Scientist: The target is a UPF0506 domain-containing protein from Paragonimus: MMTGCVIFWSVLLLLTVKEARADDCKEVGEICDGTVFNRCCGELRCQRTFTSRGTCRQCIANGYLCGTDSHCCSKNCYFFQCRS
The starting antibody Fv, numbered sequentially along each chain, is: VH: EVQLVESGGGLVQPGGSLRLSCAASGFTFSDYSMVWVRQAPGKGLEWVAFIFLDGSSTYYADTMKGRFTISRDNSKNTLYLQMNSLRAEDTAVYYCTRNDYDTTPFDVWGQGTLVTVSS VL: DIQMTQSPSSLSASVGDRVTITCSASSSIKEVYWYQQKPGKSPKPWIYRTSNLQSGVPSRFSGSGSGTDFTLTISSLQPEDFATYYCQHGDSKGVTFGQGTKVEIK

The two are predicted to dock like this:
């Protein structure tokens, strides 16, 4: 009886830690930054605002920082900023 | 009236350092990304450094090789360029420019400040 | 990286002449921007997105082009048009200026 309780607690702890870390990407509107710990899920992009923080978006709006054309809603990344 | 006024240029020896300032007025400074552009005597234009409107991100032309640092203080409406390890090829007029992402990339220019790097 | 080459590097012309300046990109680009610079002055925005005149730019100026070849044309050159003209391209990696075309009085 005591042995079963100890094993159960150990397995539950491992599963909880694994699940929380493995699936903790950020959804639309959630806060993101430049780290892997606060990355946007899937194809979502981090629309950066003040002090390197941003919000996850389907695409980056005009006037916000971009790295490539495909990241922008406009599909146009010009001089580091999305534009029409 | 929208204005940009550069200062801090002068004569400096190779390997020296210089800090340029740009005072902005007549517009909401924190709404615009800012850029330093330089022009060597008798030569064309070259962008040097870009800073996003909130200061969160900076970009440099490849030729700067990590010697220059752009910064801004939005509470003072001021843009800065810290130039270190200066070389003769850095001799130029340095312009402070306002970036408008939607229309013209360099829509407002200061009068420029001359930096001369000479022994 | 895309290189921007202006032609000619300089030209001499008389008041009333039609002047054409070209700007060629090393590969296809969407648009160019033009700036006018007079000696001892900073550049001024002149034409944006290939063909649109900035406010206050005289109608004798026009811009056109697509792909790799773009032009700035002055239909009847005036004394105040003697300056250096720069084209400019930008993309996600930065901006590139042409080397400039100096328009001088003949």
């Amino acid at each position: 009886m005591m042995t079963g309780c100890v094993i159960f607690w150990s397995v539950l702890l491992l599963l909880t830690v694994k699940e929380a870390r493995a699936d903790d990407c950020k959804e639309v509107g959630e806060i993101c930054d430049g780290t892997v710990f606060n990355r946007c899920c899937g194809e979502l992009r981090c629309q950066r605002t003040f002090t390197s923080r941003g919000t996850c978006r389907q695409c980056i709006a005009n006037g916000y920082l971009c790295g490539t054309d495909s990241h922008c809603c406009s599909k146009n990344c010009y001089f580091f900023q999305c534009r029409s | 009236e929208v204005q940009l006024v550069e200062s801090g240029g002068g004569l400096v020896q190779p390997g020296g350092s210089l800090r340029l300032s740009c005072a902005a007025s007549g517009f909401t400074f924190s709404d615009y990304s800012m850029v330093w552009v330089r022009q060597a005597p008798g030569k064309g234009l070259e962008w040097v450094a870009f800073i996003f409107l909130d200061g969160s991100s900076t970009y440099y032309a490849d030729t700067m090789k990590g010697r220059f640092t752009i910064s801004r203080d939005n509470s003072k409406n001021t843009l800065y360029l810290q130039m270190n390890s200066l070389r003769a090829e850095d001799t130029a007029v340095y312009y402070c420019t306002r970036n408008d992402y939607d229309t013209t990339p360099f829509d407002v220019w200061g009068q420029g400040t001359l930096v001369t790097v000479s022994s | 990286d895309i290189q921007m080459t202006q032609s000619p590097s300089s030209l001499s012309a008389s008041v009333g002449d039609r002047v054409t300046i070209t700007c060629s990109a090393s590969s296809s680009i969407k648009e160019v921007y033009w700036y006018q610079q007079k000696p001892g002055k900073s550049p001024k925005p002149w034409i944006y997105r290939t063909s649109n005149l900035q406010s206050g730019v005289p109608s004798r100026f026009s811009g056109s082009g697509s792909g790799t070849d773009f032009t700035l044309t002055i239909s009847s050159l005036q004394p105040e048009d003697f300056a250096t003209y720069y084209c400019q391209h930008g993309d996600s990696k930065g901006v590139t200026f042409g080397q400039g075309t100096k328009v001088e009085i003949k």
Where do they meet?

Colleague: Mainly at the target's Cys77 to Arg83 loop, with Leu65 and the stretch around Thr51 alongside. All structures and outcomes here are computed, with no experiment behind them.

Scientist: Heavy-chain Phe52 contacts target Leu65 and Gln81, and heavy-chain Pro105 meets target Tyr78. How does Phe52Tyr/Pro105Lys affect the favourability of binding?

Colleague: It goes down in the prediction. The tyrosine adds a hydrogen bond to the target's Gly63 backbone, but the flexible lysine finds no steady partner, which may outweigh that gain.

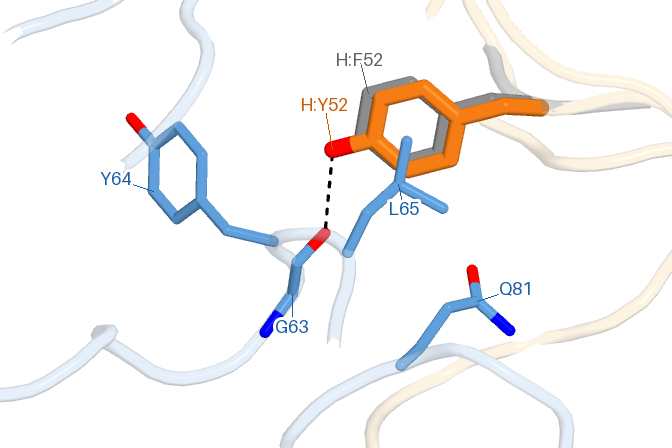
Heavy-chain Phe52Tyr near target Gly63, Leu65 and Gln81, with the old side chain gray, the new orange and the target blue. Dashes in these pictures mark polar contacts in a single prediction; the text goes by what most predictions agree on, which may be fewer bonds.

Scientist: Light-chain Lys30 grazes target Asn76, and light-chain Val95 rests against target Phe79. How would you describe the impact of Lys30Tyr/Val95Leu?

Colleague: Strongly negative, most likely. No reliable pose emerges, so contacts can't explain it.

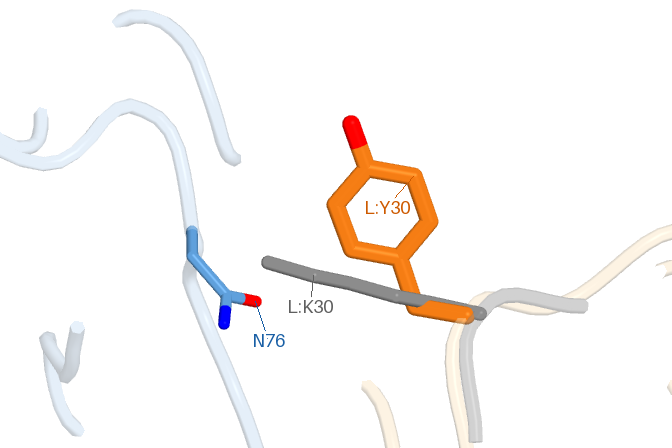
Light-chain Lys30Tyr, laid onto the earlier pose, near target Asn76.

Scientist: Light-chain Ser92 shares a backbone hydrogen bond with target Cys77. Light-chain Ser92Phe/Val95Met: keep or toss?

Colleague: Toss; predicted binding worsens sharply, again without a dependable pose. Larger side chains may crowd this close approach.

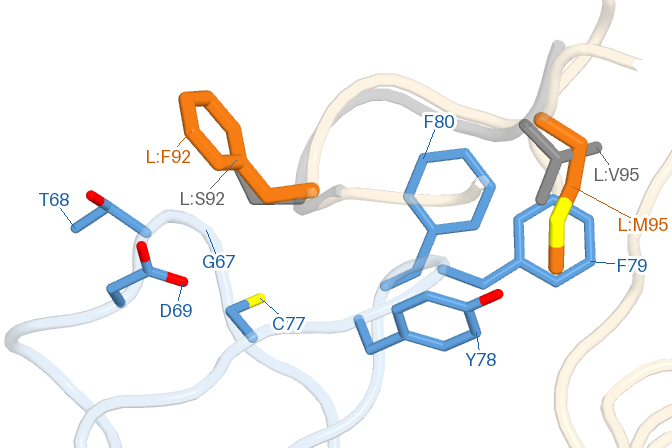
Light-chain Ser92Phe/Val95Met near target Cys77 to Phe80.

Scientist: Heavy-chain Phe50 touches target Phe79, Phe80 and Gln81, and heavy-chain Phe106 also meets Phe79. What happens with Phe50Tyr/Phe106Tyr?

Colleague: Predicted binding decreases greatly, and the pose is uncertain. Burying hydroxyls in that greasy pocket could be costly.

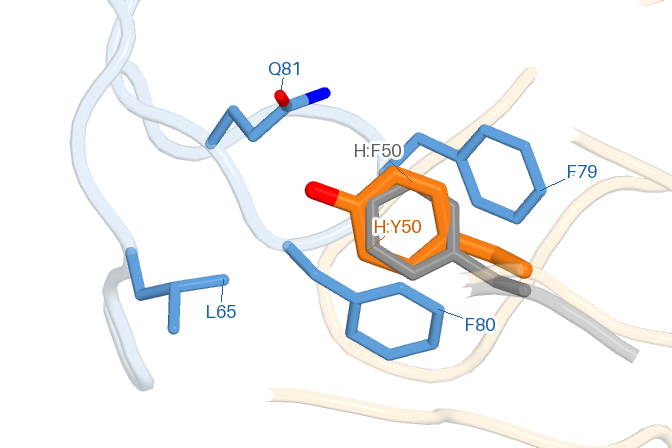
Heavy-chain Phe50Tyr, laid onto the earlier pose, near target Phe79, Phe80 and Gln81.

Scientist: Heavy-chain Leu53 has no steady target contact. How would heavy-chain Phe50Trp/Leu53Arg change engagement?

Colleague: It strengthens predicted engagement, so this becomes the parent sequence. Tryptophan keeps the phenylalanine's contacts and reaches target Leu65, while arginine hydrogen-bonds to the target's Gly63 backbone. Either could help.

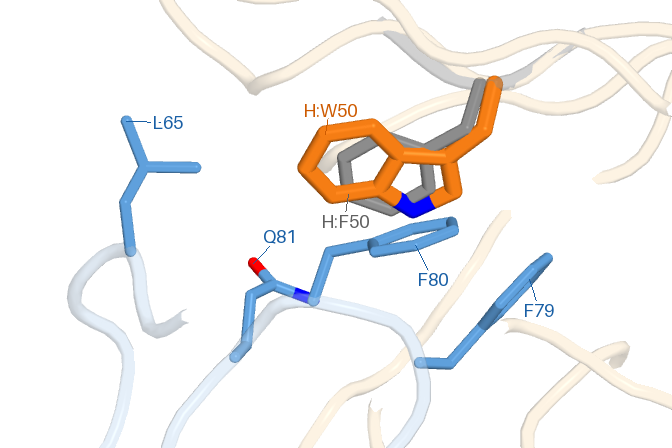
Heavy-chain Phe50Trp near target Leu65, Phe79, Phe80 and Gln81.

Scientist: Heavy-chain Ser56 touches target Thr51, and heavy-chain Ser57 touches target Leu65. How does Ser56Gly/Ser57Ala affect favourability?

Colleague: It goes up in the prediction, and both substitutions join the parent sequence. Alanine keeps the Leu65 contact, and its backbone hydrogen-bonds to Thr51. Smaller residues probably let this turn settle closer.

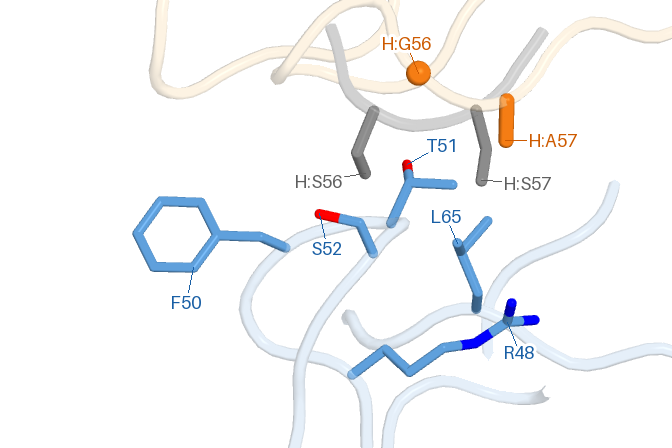
Heavy-chain Ser56Gly/Ser57Ala near target Thr51 and Leu65.

Scientist: Heavy-chain Arg53 holds the target's Gly63 backbone, while heavy-chain Asn99 now only brushes target Phe79 and Gln81. What's the impact of Arg53Ser/Asn99Asp?

Colleague: Very negative, most likely. Serine loses that bond. Aspartate forms a salt bridge with target Arg83, but light-chain Glu31 and Tyr33 lose their bonds to it, so the new charge seems merely to divert the arginine.

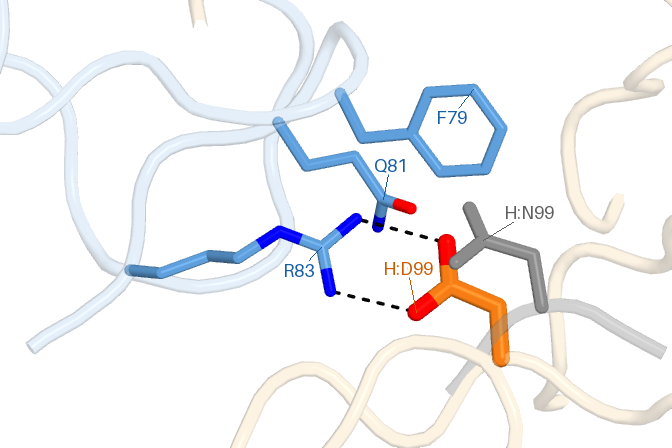
Heavy-chain Asn99Asp near target Phe79, Gln81 and Arg83.

Scientist: Heavy-chain Ala57 meets target Thr51 and Leu65, and light-chain Lys30 skims target Lys75 and Asn76. Ala57Tyr/Lys30His: keep or toss?

Colleague: Toss; modelled binding is much worse. The pose shifts, the Thr51 bond disappears and histidine has no steady partner. The tyrosine still touches Leu65 but may be too bulky.

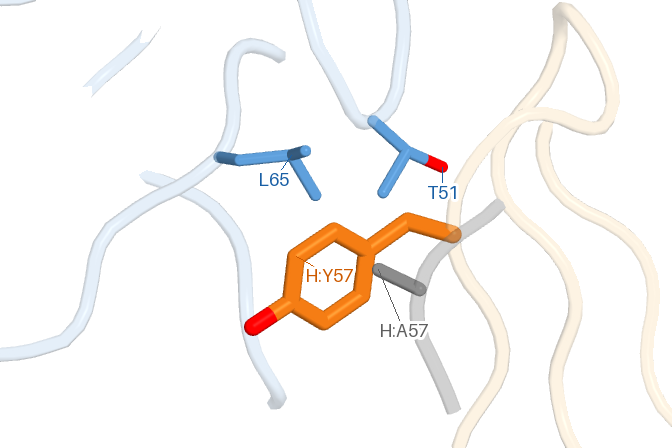
Heavy-chain Ala57Tyr near target Thr51 and Leu65.

Scientist: Back to heavy-chain Phe52, against target Leu65 and Gln81, and Asn99, beside target Phe79. What happens with Phe52Tyr/Asn99Asp?

Colleague: Predicted binding decreases. The tyrosine now bonds to the target's Arg48 backbone and leaves Gln81. Aspartate again pairs with target Arg83, apparently at the expense of light-chain Glu31 and Tyr33.

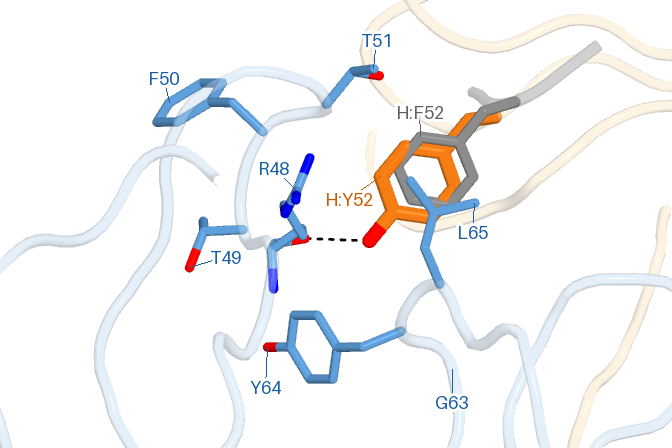
Heavy-chain Phe52Tyr near target Arg48, Thr51, Tyr64 and Leu65.

Scientist: Light-chain Asp91 bonds backbone to backbone with target Phe79, which light-chain Val95 also touches. How would Asp91Glu/Val95Pro change engagement?

Colleague: It weakens predicted engagement. Proline still touches Phe79, but the backbone bond goes, as does light-chain Ser92's to target Cys77. Rigid proline may reshape the loop.

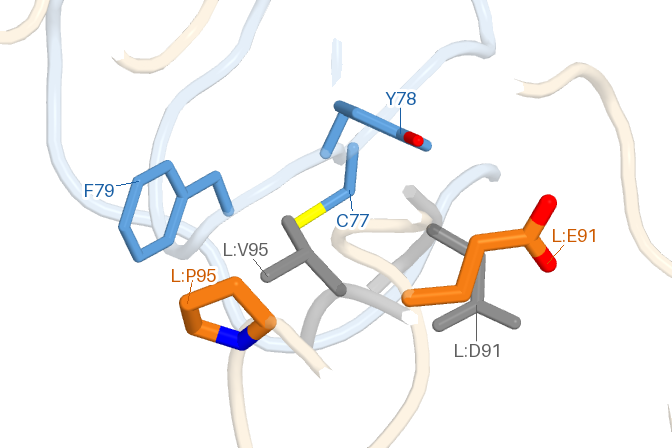
Light-chain Asp91Glu/Val95Pro near target Cys77, Tyr78 and Phe79.

Scientist: Light-chain Tyr33 contacts target Tyr78 and hydrogen-bonds to target Arg83. How is favourability affected by heavy-chain Asn99Leu with light-chain Tyr33Leu?

Colleague: It is essentially unaffected in the prediction, so the parent sequence stays. Heavy-chain Leu99 settles against target Phe79, perhaps offsetting the tyrosine's lost contacts.

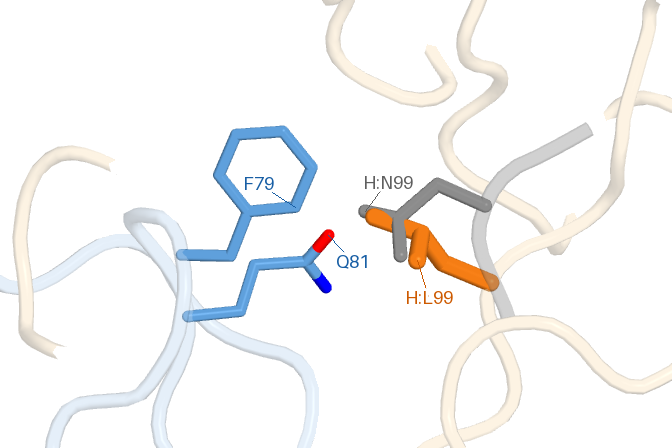
Heavy-chain Asn99Leu near target Phe79 and Gln81.

Scientist: Heavy-chain Pro105 lies against target Tyr78, and light-chain Ser92 against target Cys77. What's the impact of Pro105His/Ser92Ala?

Colleague: Strongly negative, most likely. Both new residues make only glancing contact, and the Cys77 backbone bond and light-chain Gln88's bond to Tyr78 vanish. That edge of the interface seems to loosen.

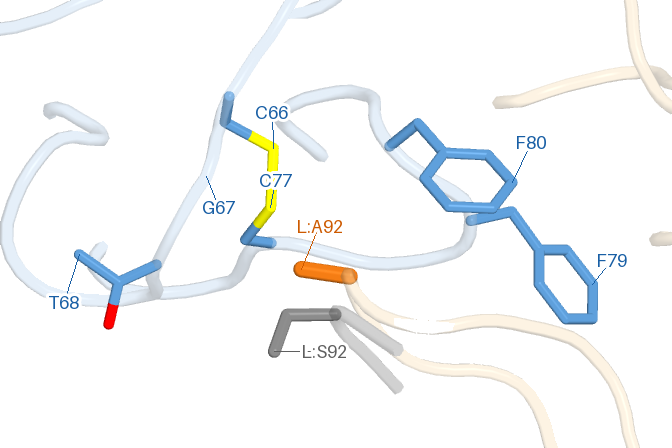
Light-chain Ser92Ala near target Gly67, Cys77 and Phe80.

Scientist: Heavy-chain Val35 touches target Phe79, which heavy-chain Asn99 only brushes. Val35Leu/Asn99Phe: keep or toss?

Colleague: Toss; predicted binding worsens. Both contact Phe79, and the new ring also reaches target Tyr78 and Gln81, but light-chain Gly90 loses its bond to Tyr78. The pocket may be overfilled.

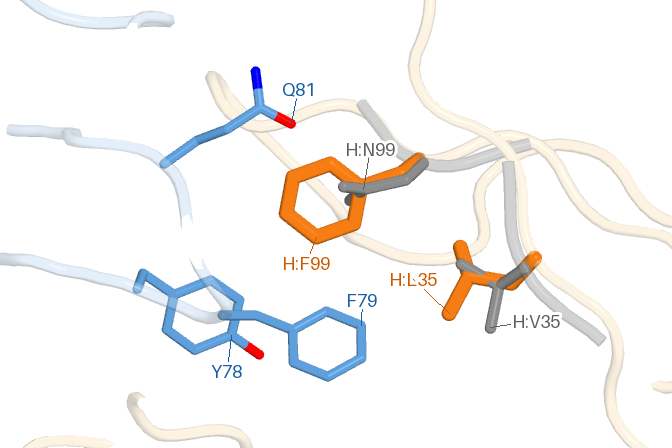
Heavy-chain Val35Leu/Asn99Phe near target Tyr78, Phe79 and Gln81.

Scientist: Heavy-chain Asp54 now touches target Phe50 and hydrogen-bonds to target Thr51, while light-chain Gly94 grazes target Phe79 and Phe80. What happens with Asp54Asn/Gly94Asp?

Colleague: Predicted binding increases, giving a new parent sequence. Asparagine bonds to the target's Thr49 backbone, and heavy-chain Gly56 pairs with Thr51's backbone. The new aspartate hardly meets the target. A better-seated heavy-chain turn is plausible, though neither substitution is isolated.

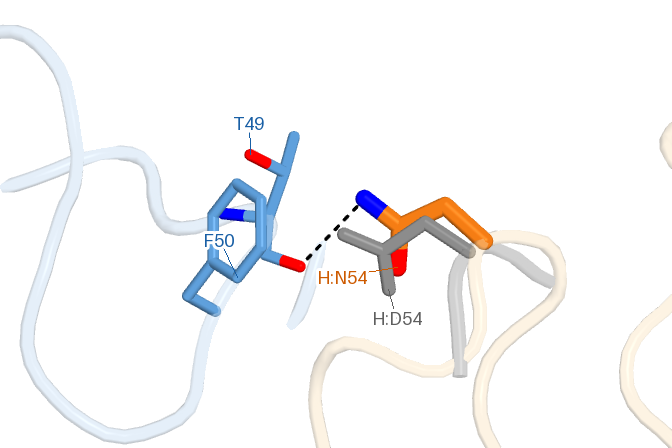
Heavy-chain Asp54Asn near target Thr49 and Phe50, with the old binder laid onto the new pose.

Scientist: Heavy-chain Trp50 spans target Leu65 and Phe79 to Gln81, and light-chain Asp91 holds Phe79's backbone. How would Trp50Phe/Asp91Ser change engagement?

Colleague: It leaves predicted engagement about unchanged, and we keep the parent sequence. Phenylalanine gives up only Leu65, and serine preserves the backbone bond, which needs no acidic side chain.

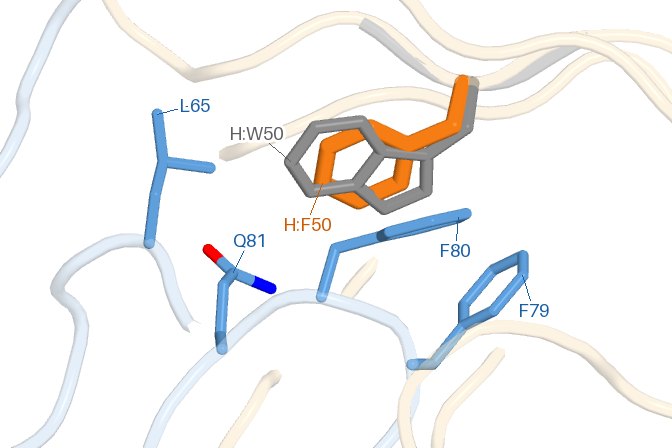
Heavy-chain Trp50Phe near target Leu65, Phe79, Phe80 and Gln81.

Scientist: Heavy-chain Gly56 pairs with target Thr51, and heavy-chain Ala57 touches target Leu65. How does Gly56Ile/Ala57Leu affect favourability?

Colleague: It goes down steeply in the prediction. Both reach target Phe50, but the Thr51 bond breaks, and heavy-chain Trp50 and Phe52 lose Leu65. The bulk probably props the surfaces apart.

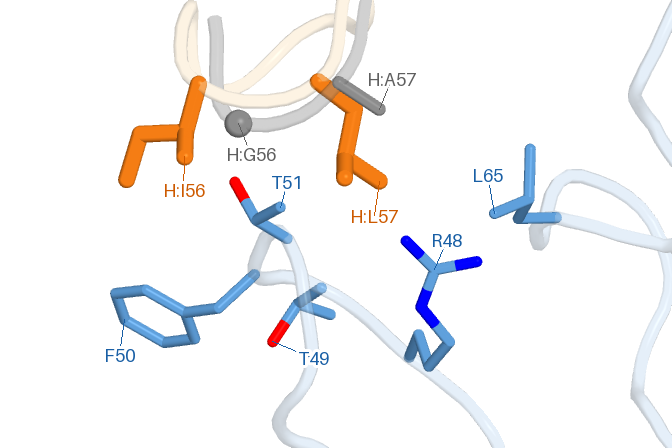
Heavy-chain Gly56Ile/Ala57Leu near target Thr49, Phe50, Thr51 and Leu65.

Scientist: Heavy-chain Asp102 bonds to the target's Ser84 backbone, and heavy-chain Phe106 meets target Phe79. What's the impact of Asp102Asn/Phe106Tyr?

Colleague: Negative, most likely. The Ser84 bond goes, and Phe79 slips from heavy-chain Val35, Trp47 and Trp50, again suggesting that a hydroxyl disturbs this pocket.

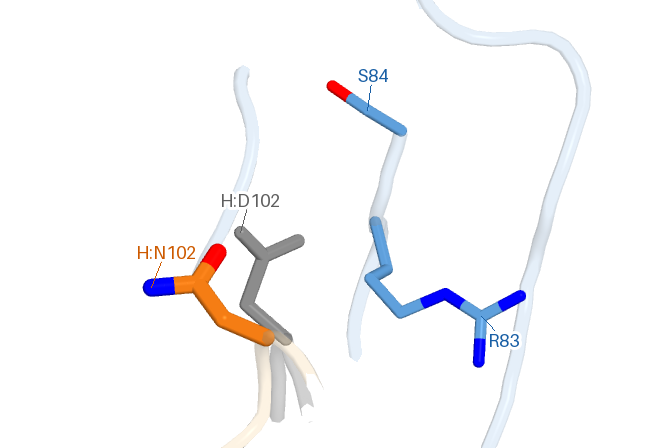
Heavy-chain Asp102Asn near target Arg83 and Ser84.

Scientist: Light-chain Ser92 now touches target Cys77 and bonds to the backbones of target Gly67, Phe79 and Phe80. Heavy-chain Trp50Phe with light-chain Ser92Arg: keep or toss?

Colleague: Either; predicted binding is about the same, so the parent sequence stands. Arginine keeps the Phe80 bond and lies along target Gly67, Thr68 and Cys77, so a long, flexible side chain can apparently fit.

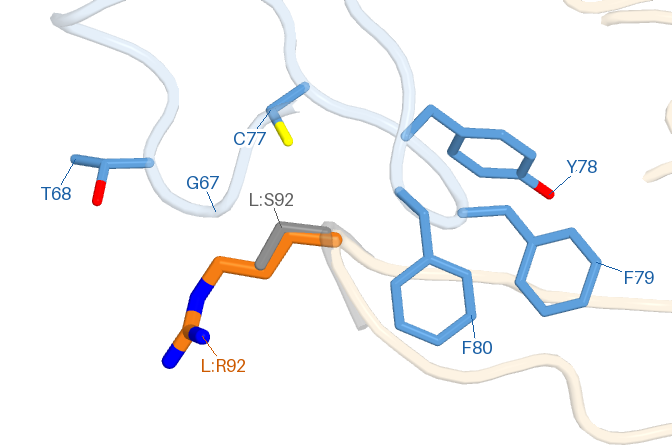
Light-chain Ser92Arg near target Gly67, Thr68, Cys77 and Phe80.

Scientist: Which design is best overall?

Colleague: Heavy-chain Phe50Trp/Leu53Arg/Asp54Asn/Ser56Gly/Ser57Ala with light-chain Gly94Asp. It has a confident modelled interface and is predicted to bind far better than the start: VH: EVQLVESGGGLVQPGGSLRLSCAASGFTFSDYSMVWVRQAPGKGLEWVAWIFRNGGATYYADTMKGRFTISRDNSKNTLYLQMNSLRAEDTAVYYCTRNDYDTTPFDVWGQGTLVTVSS VL: DIQMTQSPSSLSASVGDRVTITCSASSSIKEVYWYQQKPGKSPKPWIYRTSNLQSGVPSRFSGSGSGTDFTLTISSLQPEDFATYYCQHGDSKDVTFGQGTKVEIK

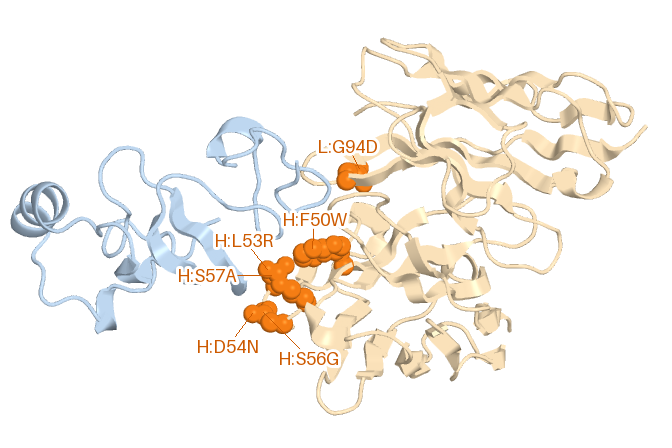
The final complex, target pale blue and binder pale orange, with changed side chains as orange spheres.

Scientist: So what does this target want?

Colleague: The predictions favor a snug hydrophobic pocket for target Phe79 and Phe80, built from heavy-chain Val35, Trp47, Phe106 and tryptophan or phenylalanine at 50, plus light-chain Val95. They favor heavy-chain Pro105 against target Tyr78, and light-chain 90 to 92 placed for backbone hydrogen bonds. Near target Thr49, Thr51 and Gly63, they favor hydrogen-bond donors at heavy-chain 53 and 54 and tiny residues at 56 and 57. Target Arg83 pairs with light-chain Glu31.

Since the substitutions come in pairs, individual blame is tentative, but the predictions discourage hydroxyls or overfilling in the pocket, bulk at heavy-chain 56 and 57, and a competing acid at heavy-chain 99.